User: The target is PTS sorbitol transporter subunit IIA.

Target sequence: MELKATVTAIGESAITAEDPLVILFDQDATAALKKVAIIQKFSSLAQMQQVHLTQGDKLLIDDNSYTVEFVGEVVNTNLVTIGHVALIFTPVPNEDRLGNGVYLTPAKKPEFKVGTKIIYQMKAD

Starting antibody Fv, numbered sequentially along each chain: VH: QVQLVQSGAEVKKPGASVKVSCKASGYIGEFDIMNWVRQAPGQGLEWMGEILLGYDITYYDEKFQGRVTMTRDTSISTAYMELSRLRSDDTAVYYCARFVYDRGTYYVYWGQGTTVTVSS VL: DIQMTQSPSFLSASVGDRVTITCRASQSVYYTVAWYQQKPEKAPKRLIYKTNLLDSGVPSRFSGSGSGTEFTLTISSLQPEDFATYYCQQNSNNVMTFGQGTKLEIK

Predicted structure:
């Protein structure tokens, strides 16, 4: 199953070259929150509500394919309600994993721009 | 659980400044937002701006840019809104409204309001 | 700026009636519309966010719908405690904009 989002805004503090983490929120994020986040827009609320990530799923960010290595405890709740996830382009740590984080391989943060496509490729059942 | 208690009513003269406080109970989360909204007598709600409490980042409505400053002191769980160069049409009830992020949902809590009267 | 225009400005209805309040945006907004209830001398209370999601503790007789430029708040069976002023609110352009309000009077 594929669900698609488009990047509609990138906050002035959302991306730092040294930081392997980026924060996503949907269009309903407040203006101050948008300054630290990448804003993703699904075609509808109903489609956003169908997102459910598990280990082994894939994220396509434009032409870059990533494998989901770990899904934090609150990620699926956050994605279907406020479109929020921390995408983390590092190996999964042994300790102190972020509950709102999805750890992705390869560990190479892609470029994000307004118009970037994010495709959630979830395994069937 | 969040309770918001605002500072008491103020009477000011034109040209003065007012600083309204809003004390929150409980923990301040990384993505919690304090909004400031005012309501002139007999009028509707007017948003003034917001502060992202965890990062101390603000965003003000254009009409208040240059006159409003929103700050916070996390050690006492208090947010502040200061409005300068007051005019009689700044007479209003000023509300703080806290959007508390918890497990994928924003919960919204309001302070009781602070009446600011600007008169000569 | 996005202007939010509510209709009607005043509404009188009986207990048990179905009530609809409309809010029109001056530009297309996604699904970032919320509805607030304010009783006299009280702070506002959010009822609905993201067009149609009910806030915690809000009775199921309240519902929201809409897309683009037109949004509605519906009360399916009006109760005496629903006497209040109702505001729509959007934030799709980095600012919160409230409608001018609809005062609901209950006989």
């Amino acid at each position: 199953m594929e669900l698609k989002a488009t990047v509609t805004a990138i906050g002035e503090s959302a991306i730092t070259a040294e930081d392997p983490l980026v924060i996503l929120f949907d269009q309903d994020a407040t203006a101050a929150l948008k300054k630290v986040a990448i804003i993703q827009k699904f075609s509808s609320l109903a489609q956003m509500q169908q997102v459910h990530l598990t280990q082994g799923d894939k994220l396509l960010i434009d032409d870059n394919s990533y494998t989901v290595e770990f899904v934090g405890e609150v990620v699926n709740t956050n994605l279907v309600t406020i479109g929020h996830v921390a995408l983390i382009f590092t190996p999964v740590p042994n300790e102190d994993r972020l509950g709102n984080g999805v750890y992705l391989t390869p560990a190479k943060k892609p470029e994000f721009k307004v118009g970037t496509k994010i495709i959630y490729q979830m395994k069937a059942d | 659980q969040v309770q918001l208690v605002q500072s008491g009513a103020e009477v000011k003269k034109p040209g003065a400044s007012v600083k309204v406080s809003c004390k929150a109970s409980g923990y301040i989360g990384e993505f919690d937002i304090m909004n400031w909204v005012r309501q002139a007598p007999g009028q509707g709600l007017e948003w003034m701006g917001e502060i992202l409490l965890g990062y101390d980042i603000t965003y003000y409505d254009e009409k208040f840019q240059g006159r409003v400053t929103m700050t916070r002191d996390t050690s006492i769980s208090t947010a502040y809104m200061e409005l300068s160069r007051l005019r009689s049409d700044d007479t209003a009830v000023y509300y703080c409204a806290r959007f508390v992020y918890d497990r994928g949902t924003y919960y919204v809590y309001w302070g009781q309001g602070t009446t600011v009267t600007v008169s000569s | 700026d996005i202007q939010m225009t509510q209709s009607p400005s005043f509404l009188s209805a009986s207990v048990g009636d179905r009530v609809t309040i409309t809010c029109r945006a001056s530009q297309s907004v996604y699904y970032t519309v919320a509805w607030y209830q304010q009783k006299p001398e009280k702070a506002p209370k959010r009822l609905i966010y993201k067009t149609n999601l009910l806030d915690s503790g809000v009775p199921s007789r309240f519902s929201g719908s809409g897309s683009g430029t037109e949004f509605t708040l519906t009360i399916s069976s009006l109760q005496p405690e629903d006497f209040a002023t109702y505001y729509c609110q959007q934030n799709s352009n980095n600012v919160m904009t409230f409608g001018q309000g609809t005062k609901l009077e209950i006989k």

Reply: None of these binders has been made or tested; all structures and binding effects are predictions.

User: One variant swaps F to G at position H:31, Y to T at L:31 and K to G at L:50. Heavy-chain H:F31 touches target I23, F25, L33 and H84. Light-chain L:Y31 hydrogen-bonds to target D26, L:K50 salt-bridges to D26 and D28, and both touch L45. Does it retain less predicted affinity than the start, our reference?

Reply: Yes, far less, and it has no reliable pose. Removing a hydrophobic anchor along with the partners of two target aspartates probably undermines both patches.

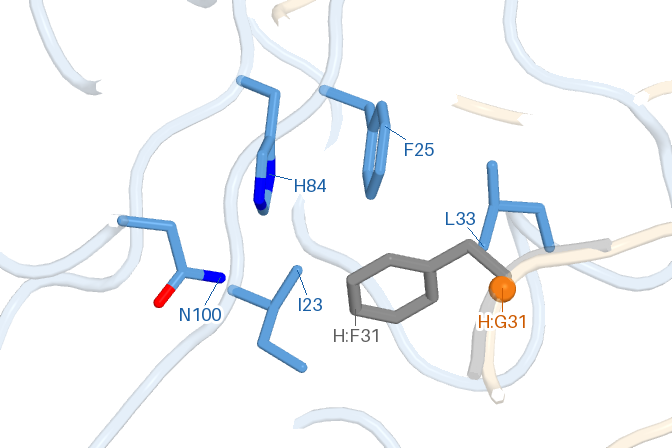
F to G at H:31, overlaid on the reference pose near target I23, F25, L33 and H84, with the old residue gray, the new orange and the target blue. Only one of the repeated predictions is pictured each time, with dashes for its possible hydrogen bonds; the text follows the consensus of the predictions, so the two can differ.

User: Take Y to V at position L:31 and K to D at L:50, where both old residues contact target D26 and L45. Can this variant out-bind the reference in the predictions?

Reply: No, it falls far short, with no dependable placement. Aspartate likely repels target D26 and D28, though losing the tyrosine may also matter.

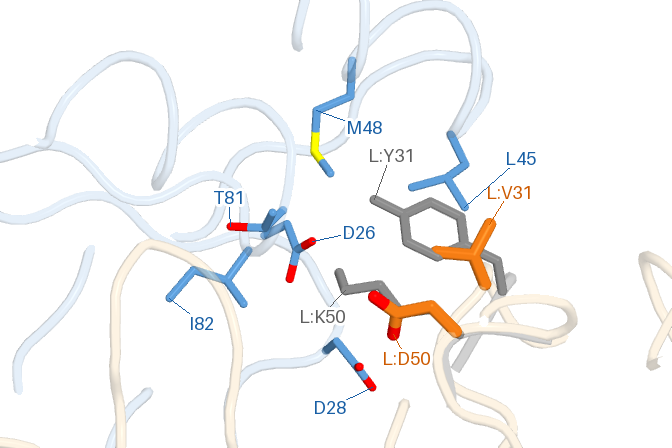
K to D at L:50 and Y to V at L:31, overlaid on the reference pose near target D26, D28 and L45.

User: How is a variant predicted to fare with L to W at position H:52, I to L at H:57 and N to D at L:94? H:L52 touches target A32 and L33, H:I57 touches A32 and K35, and L:N94 touches A31 and hydrogen-bonds to K34.

Reply: It fares far worse, and its pose is uncertain. Tryptophan may be too bulky against this target helix, but no swap is isolated.

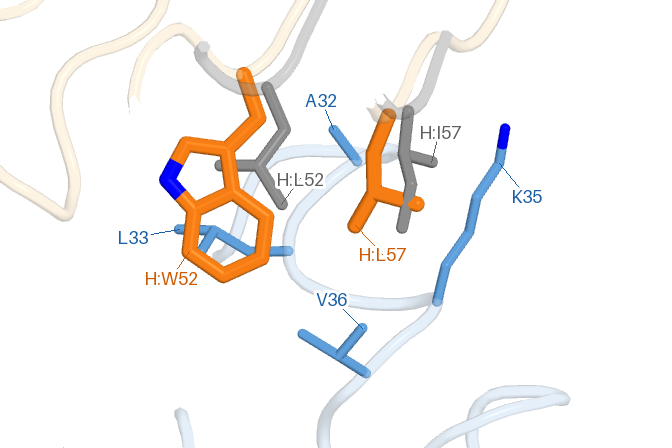
L to W at H:52 and I to L at H:57, with target A32, L33, K35 and V36.

User: Consider G to A at position H:54 and V to E at L:29. Neither old residue steadily contacts the target. Is the expected affinity lower?

Reply: No, it is higher, and this becomes the reference. H:A54 makes no steady contact, while L:E29 grazes target K41. L:T32 gains a hydrogen bond to target D28, though some packing against D28 and L45 disappears. Glutamate may offer charge attraction and alanine may steady its loop, but the contacts explain the gain only partly.

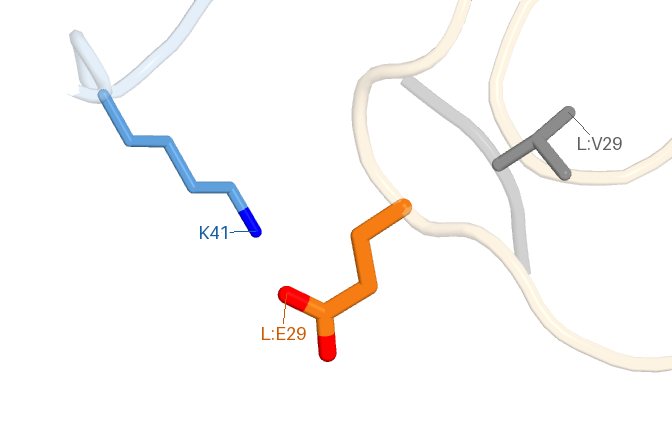
V to E at L:29 near target K41, with the old binder overlaid on the new pose.

User: Can I to V at position H:33, M to L at H:34 and T to P at H:105 give stronger modelled binding than that reference? H:I33 touches target T30; the others lack steady contacts.

Reply: Yes, they can, and all three carry forward. H:V33 meets target L33, H:P105 brushes T77, and H:L34 has no steady contact. H:Y101 gains packing against target L33 and L:L53 against T81, while hydrogen bonds to N78 and T81 are lost. Better nonpolar fit, perhaps with a proline-stiffened loop, may outweigh those losses.

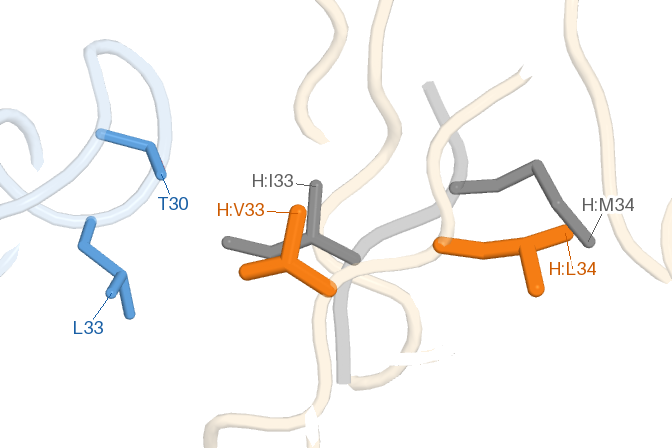
I to V at H:33 and M to L at H:34, with target T30 and L33.

User: What is the prediction for Y to S at position H:101 with T to R at L:32? H:Y101 rests against target L33 and I82, and L:T32 touches and hydrogen-bonds to D28.

Reply: It fares worse than the reference. H:S101 makes a backbone hydrogen bond to target N78 and L:R32 salt-bridges to D28. These apparently cannot repay the lost tyrosine packing and the lost backbone bonds from H:G104 to target N78 and L:Y30 to Q27.

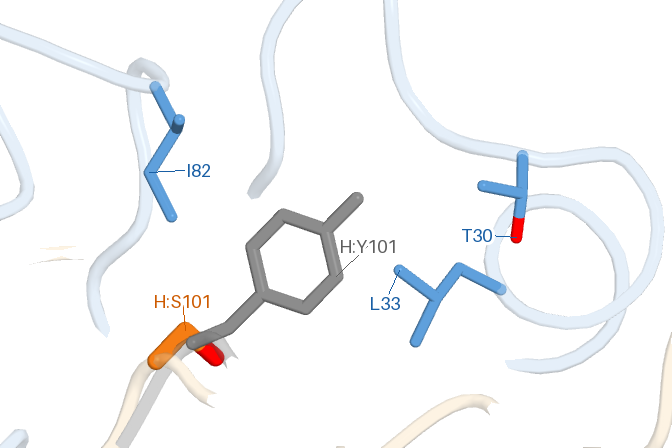
Y to S at H:101, with target T30, L33 and I82.

User: Another variant has E to Y at position H:50 and Y to L at L:49. H:E50 hydrogen-bonds to target T30 and the backbone of A31 and A32, while framework residue L:Y49 touches T81. Does it retain less predicted affinity?

Reply: Yes, far less, and no trustworthy pose emerges. Glutamate suits the exposed backbone amides at the start of a helix, a role tyrosine probably cannot fill. The framework swap may contribute too.

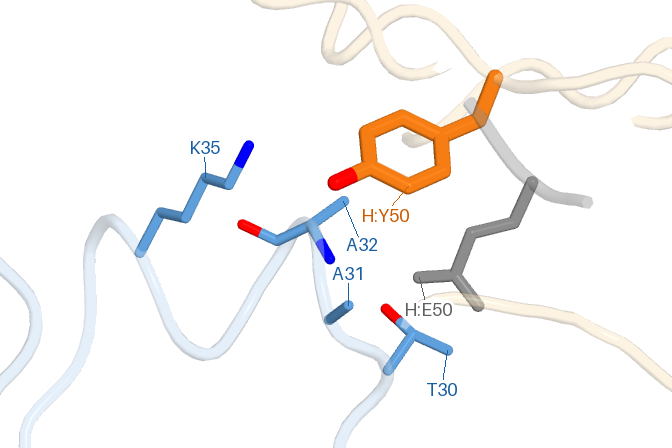
E to Y at H:50, with target T30, A31 and A32.

User: Take Y to M at position H:101 and T to S at L:32. The tyrosine contacts target L33 and I82, and the threonine bonds to D28. Is this variant predicted to out-bind the reference?

Reply: Yes, and it becomes the reference. H:M101 lies against target F25, I82 and H84, and L:S32 keeps a hydrogen bond to D28, although L:Y30 loses its contacts with Q27 and K41. Flexible, nonpolar methionine may fit this patch better than rigid tyrosine or short serine, but either swap could supply the gain.

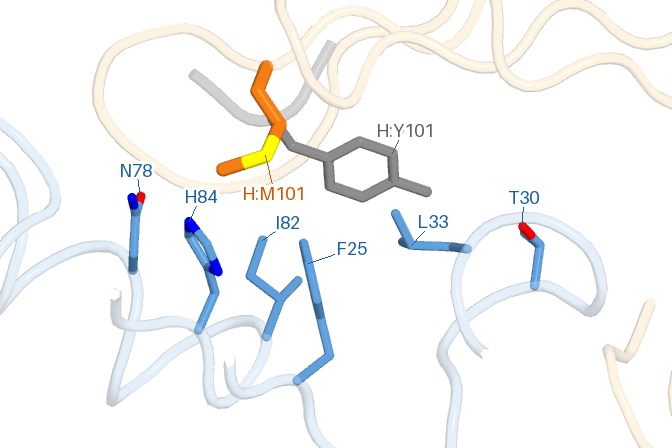
Y to M at H:101, with target F25, L33, I82 and H84.

User: How does I to E at position H:57 with N to Y at L:94 compare in computed binding? H:I57 touches target A32 and K35, and L:N94 touches A31.

Reply: It fares worse. H:E57 salt-bridges to target K35 but loses A32 and sits near the like-charged E12. L:Y94 touches target A31 and K34, while H:M101 loses I82. Repulsion and lost packing may outweigh the new bridge.

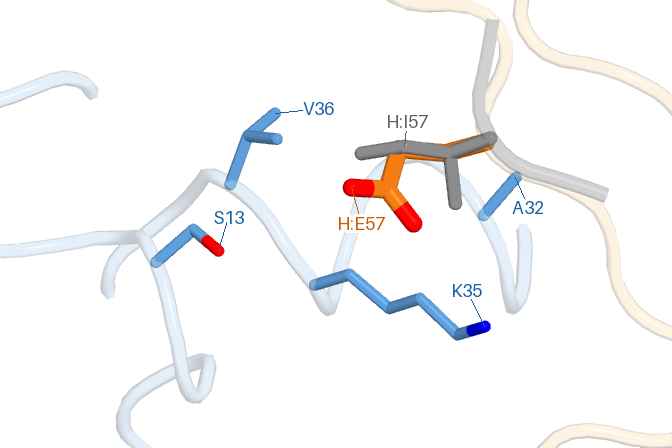
I to E at H:57, with target A32, K35 and V36.

User: Consider G to S at position H:104, P to H at H:105 and Y to M at H:106. The glycine backbone bonds to target N78, the proline touches T81, and the tyrosine touches L33 and I82. Does predicted affinity drop?

Reply: Yes, it drops. H:S104 only skims target V74 and T77, H:H105 has no steady contact, and H:M106 keeps just I82. Glycine and proline may support a loop shape suited to this target helix, and the lost aromatic ring could also count.

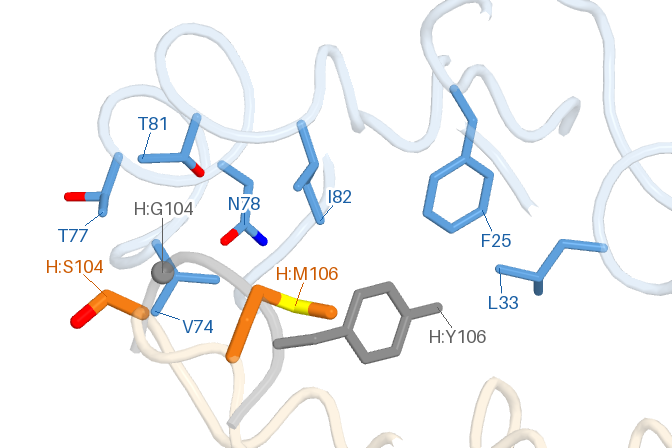
G to S at H:104 and Y to M at H:106, with target L33, V74, T77, N78 and I82.

User: Can F to Y at position H:31 with Y to I at H:106 beat the reference's modelled binding? H:F31 contacts target I23, F25, L33 and H84, and H:Y106 contacts L33 and I82.

Reply: No, it falls short. H:Y31 keeps only target I23 and L33, and H:I106 only I82. A hydroxyl may sit poorly in this largely nonpolar patch, and isoleucine probably lacks the reach of the ring it replaces.

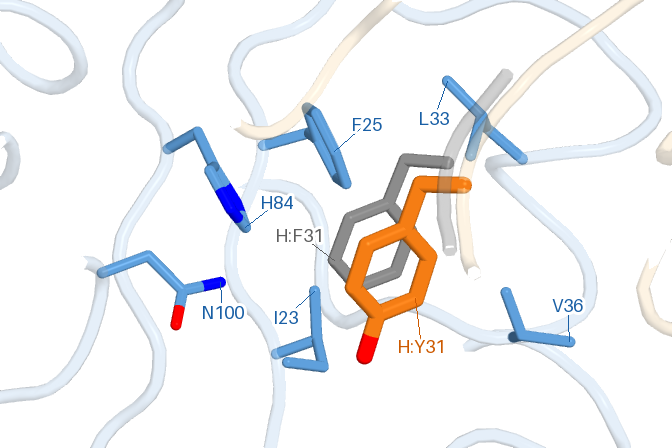
F to Y at H:31, with target I23, F25, L33 and H84.

User: Describe the expected result of I to T at position H:57, Y to L at L:49 and N to R at L:91. H:I57 touches target A32 and K35, L:Y49 grazes T81, and L:N91 grazes D28 and T30.

Reply: The variant fares far worse. H:T57 keeps the same partners, L:L49 meets target T81 and L:R91 meets T30. Contacts also appear elsewhere with target N78, T77 and Q49, so the contacts do not explain this loss.

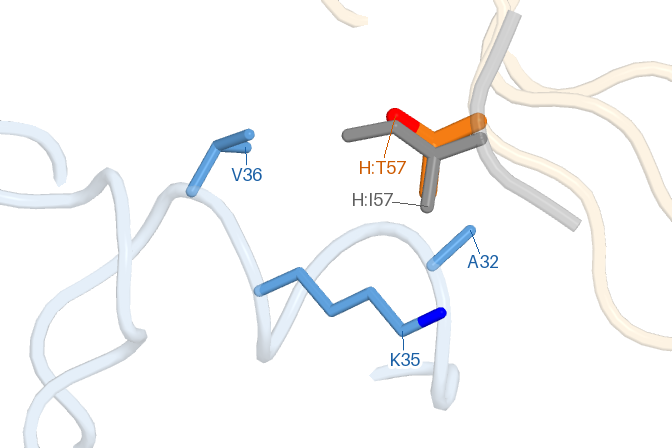
I to T at H:57, with target A32, K35 and V36.

User: Take L to D at position H:52, G to S at H:104 and K to Y at L:50. H:L52 touches target A32, L33 and V36, H:G104 bonds to N78, and L:K50 salt-bridges to D26 and D28 and touches L45. Is less affinity predicted?

Reply: Yes, far less, with no convincing pose. Likely causes are a charge placed against a nonpolar helix face and the removal of the lysine's salt bridges, though the swaps' effects cannot be separated.

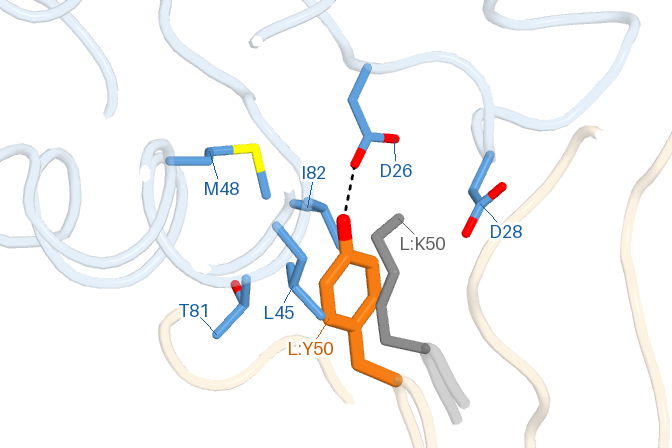
K to Y at L:50, with target D26, D28 and L45.

User: Can F to Y at position H:31 with L to R at L:53 out-bind the reference in the predictions? H:F31 sits against target I23, F25, L33 and H84, and L:L53 lightly touches Q49.

Reply: No, it falls far short. H:Y31 contacts target I23, L33, V36 and H84, and L:R53 meets T81. Both variants with H:Y31 lose its contact with target F25, suggesting phenylalanine fits better, but the contacts leave the size of this drop unexplained.

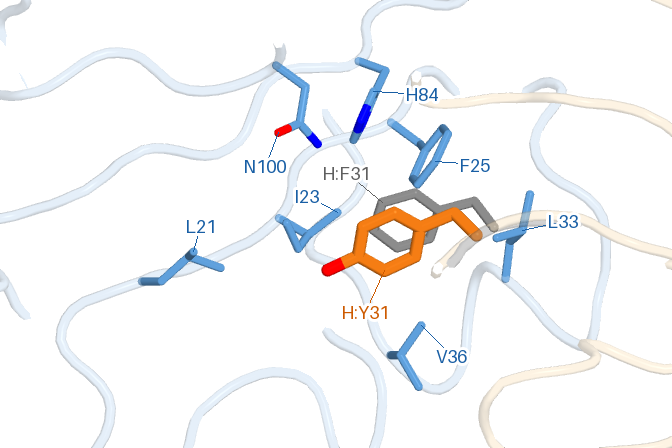
F to Y at H:31, with target I23, F25, L33, V36 and H84.

User: Which design ranks best overall?

Reply: The reference carrying H:V33, H:L34, H:A54, H:M101, H:P105, L:E29 and L:S32. It is predicted to bind far better than the start, with a confidently modelled interface.

Its sequence: VH: QVQLVQSGAEVKKPGASVKVSCKASGYIGEFDVLNWVRQAPGQGLEWMGEILLAYDITYYDEKFQGRVTMTRDTSISTAYMELSRLRSDDTAVYYCARFVMDRGPYYVYWGQGTTVTVSS VL: DIQMTQSPSFLSASVGDRVTITCRASQSEYYSVAWYQQKPEKAPKRLIYKTNLLDSGVPSRFSGSGSGTEFTLTISSLQPEDFATYYCQQNSNNVMTFGQGTKLEIK

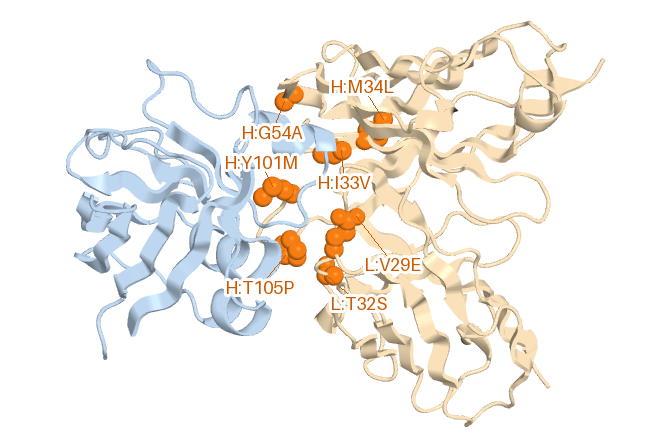
The whole final complex, with the target pale blue, the binder pale orange and side chains that differ from the start as orange spheres.

User: What does this target want from a binder?

Reply: Since the swaps come in groups, individual preferences are inferences. The predictions favor hydrophobic cover for target I23, F25, L33, I82 and H84, supplied by phenylalanine at H:31, methionine at H:101 and tyrosine at H:106. Along the target helix from A32 to V36, they favor midsized aliphatic residues, leucine at H:52 and isoleucine at H:57.

The favored polar partners are glutamate at H:50 for the start of that helix, lysine at L:50 for target D26 and D28, and a small hydroxyl side chain at L:32 for D28. Glycine at H:104 and proline at H:105 suit the loop facing target N78 and T81.

The predictions argue against replacing H:E50 or L:K50, removing or hydroxylating the H:F31 ring, putting bulk or charge at H:52, and giving up nonpolar packing at H:57, H:101 or H:106, even when the variant gains a salt bridge.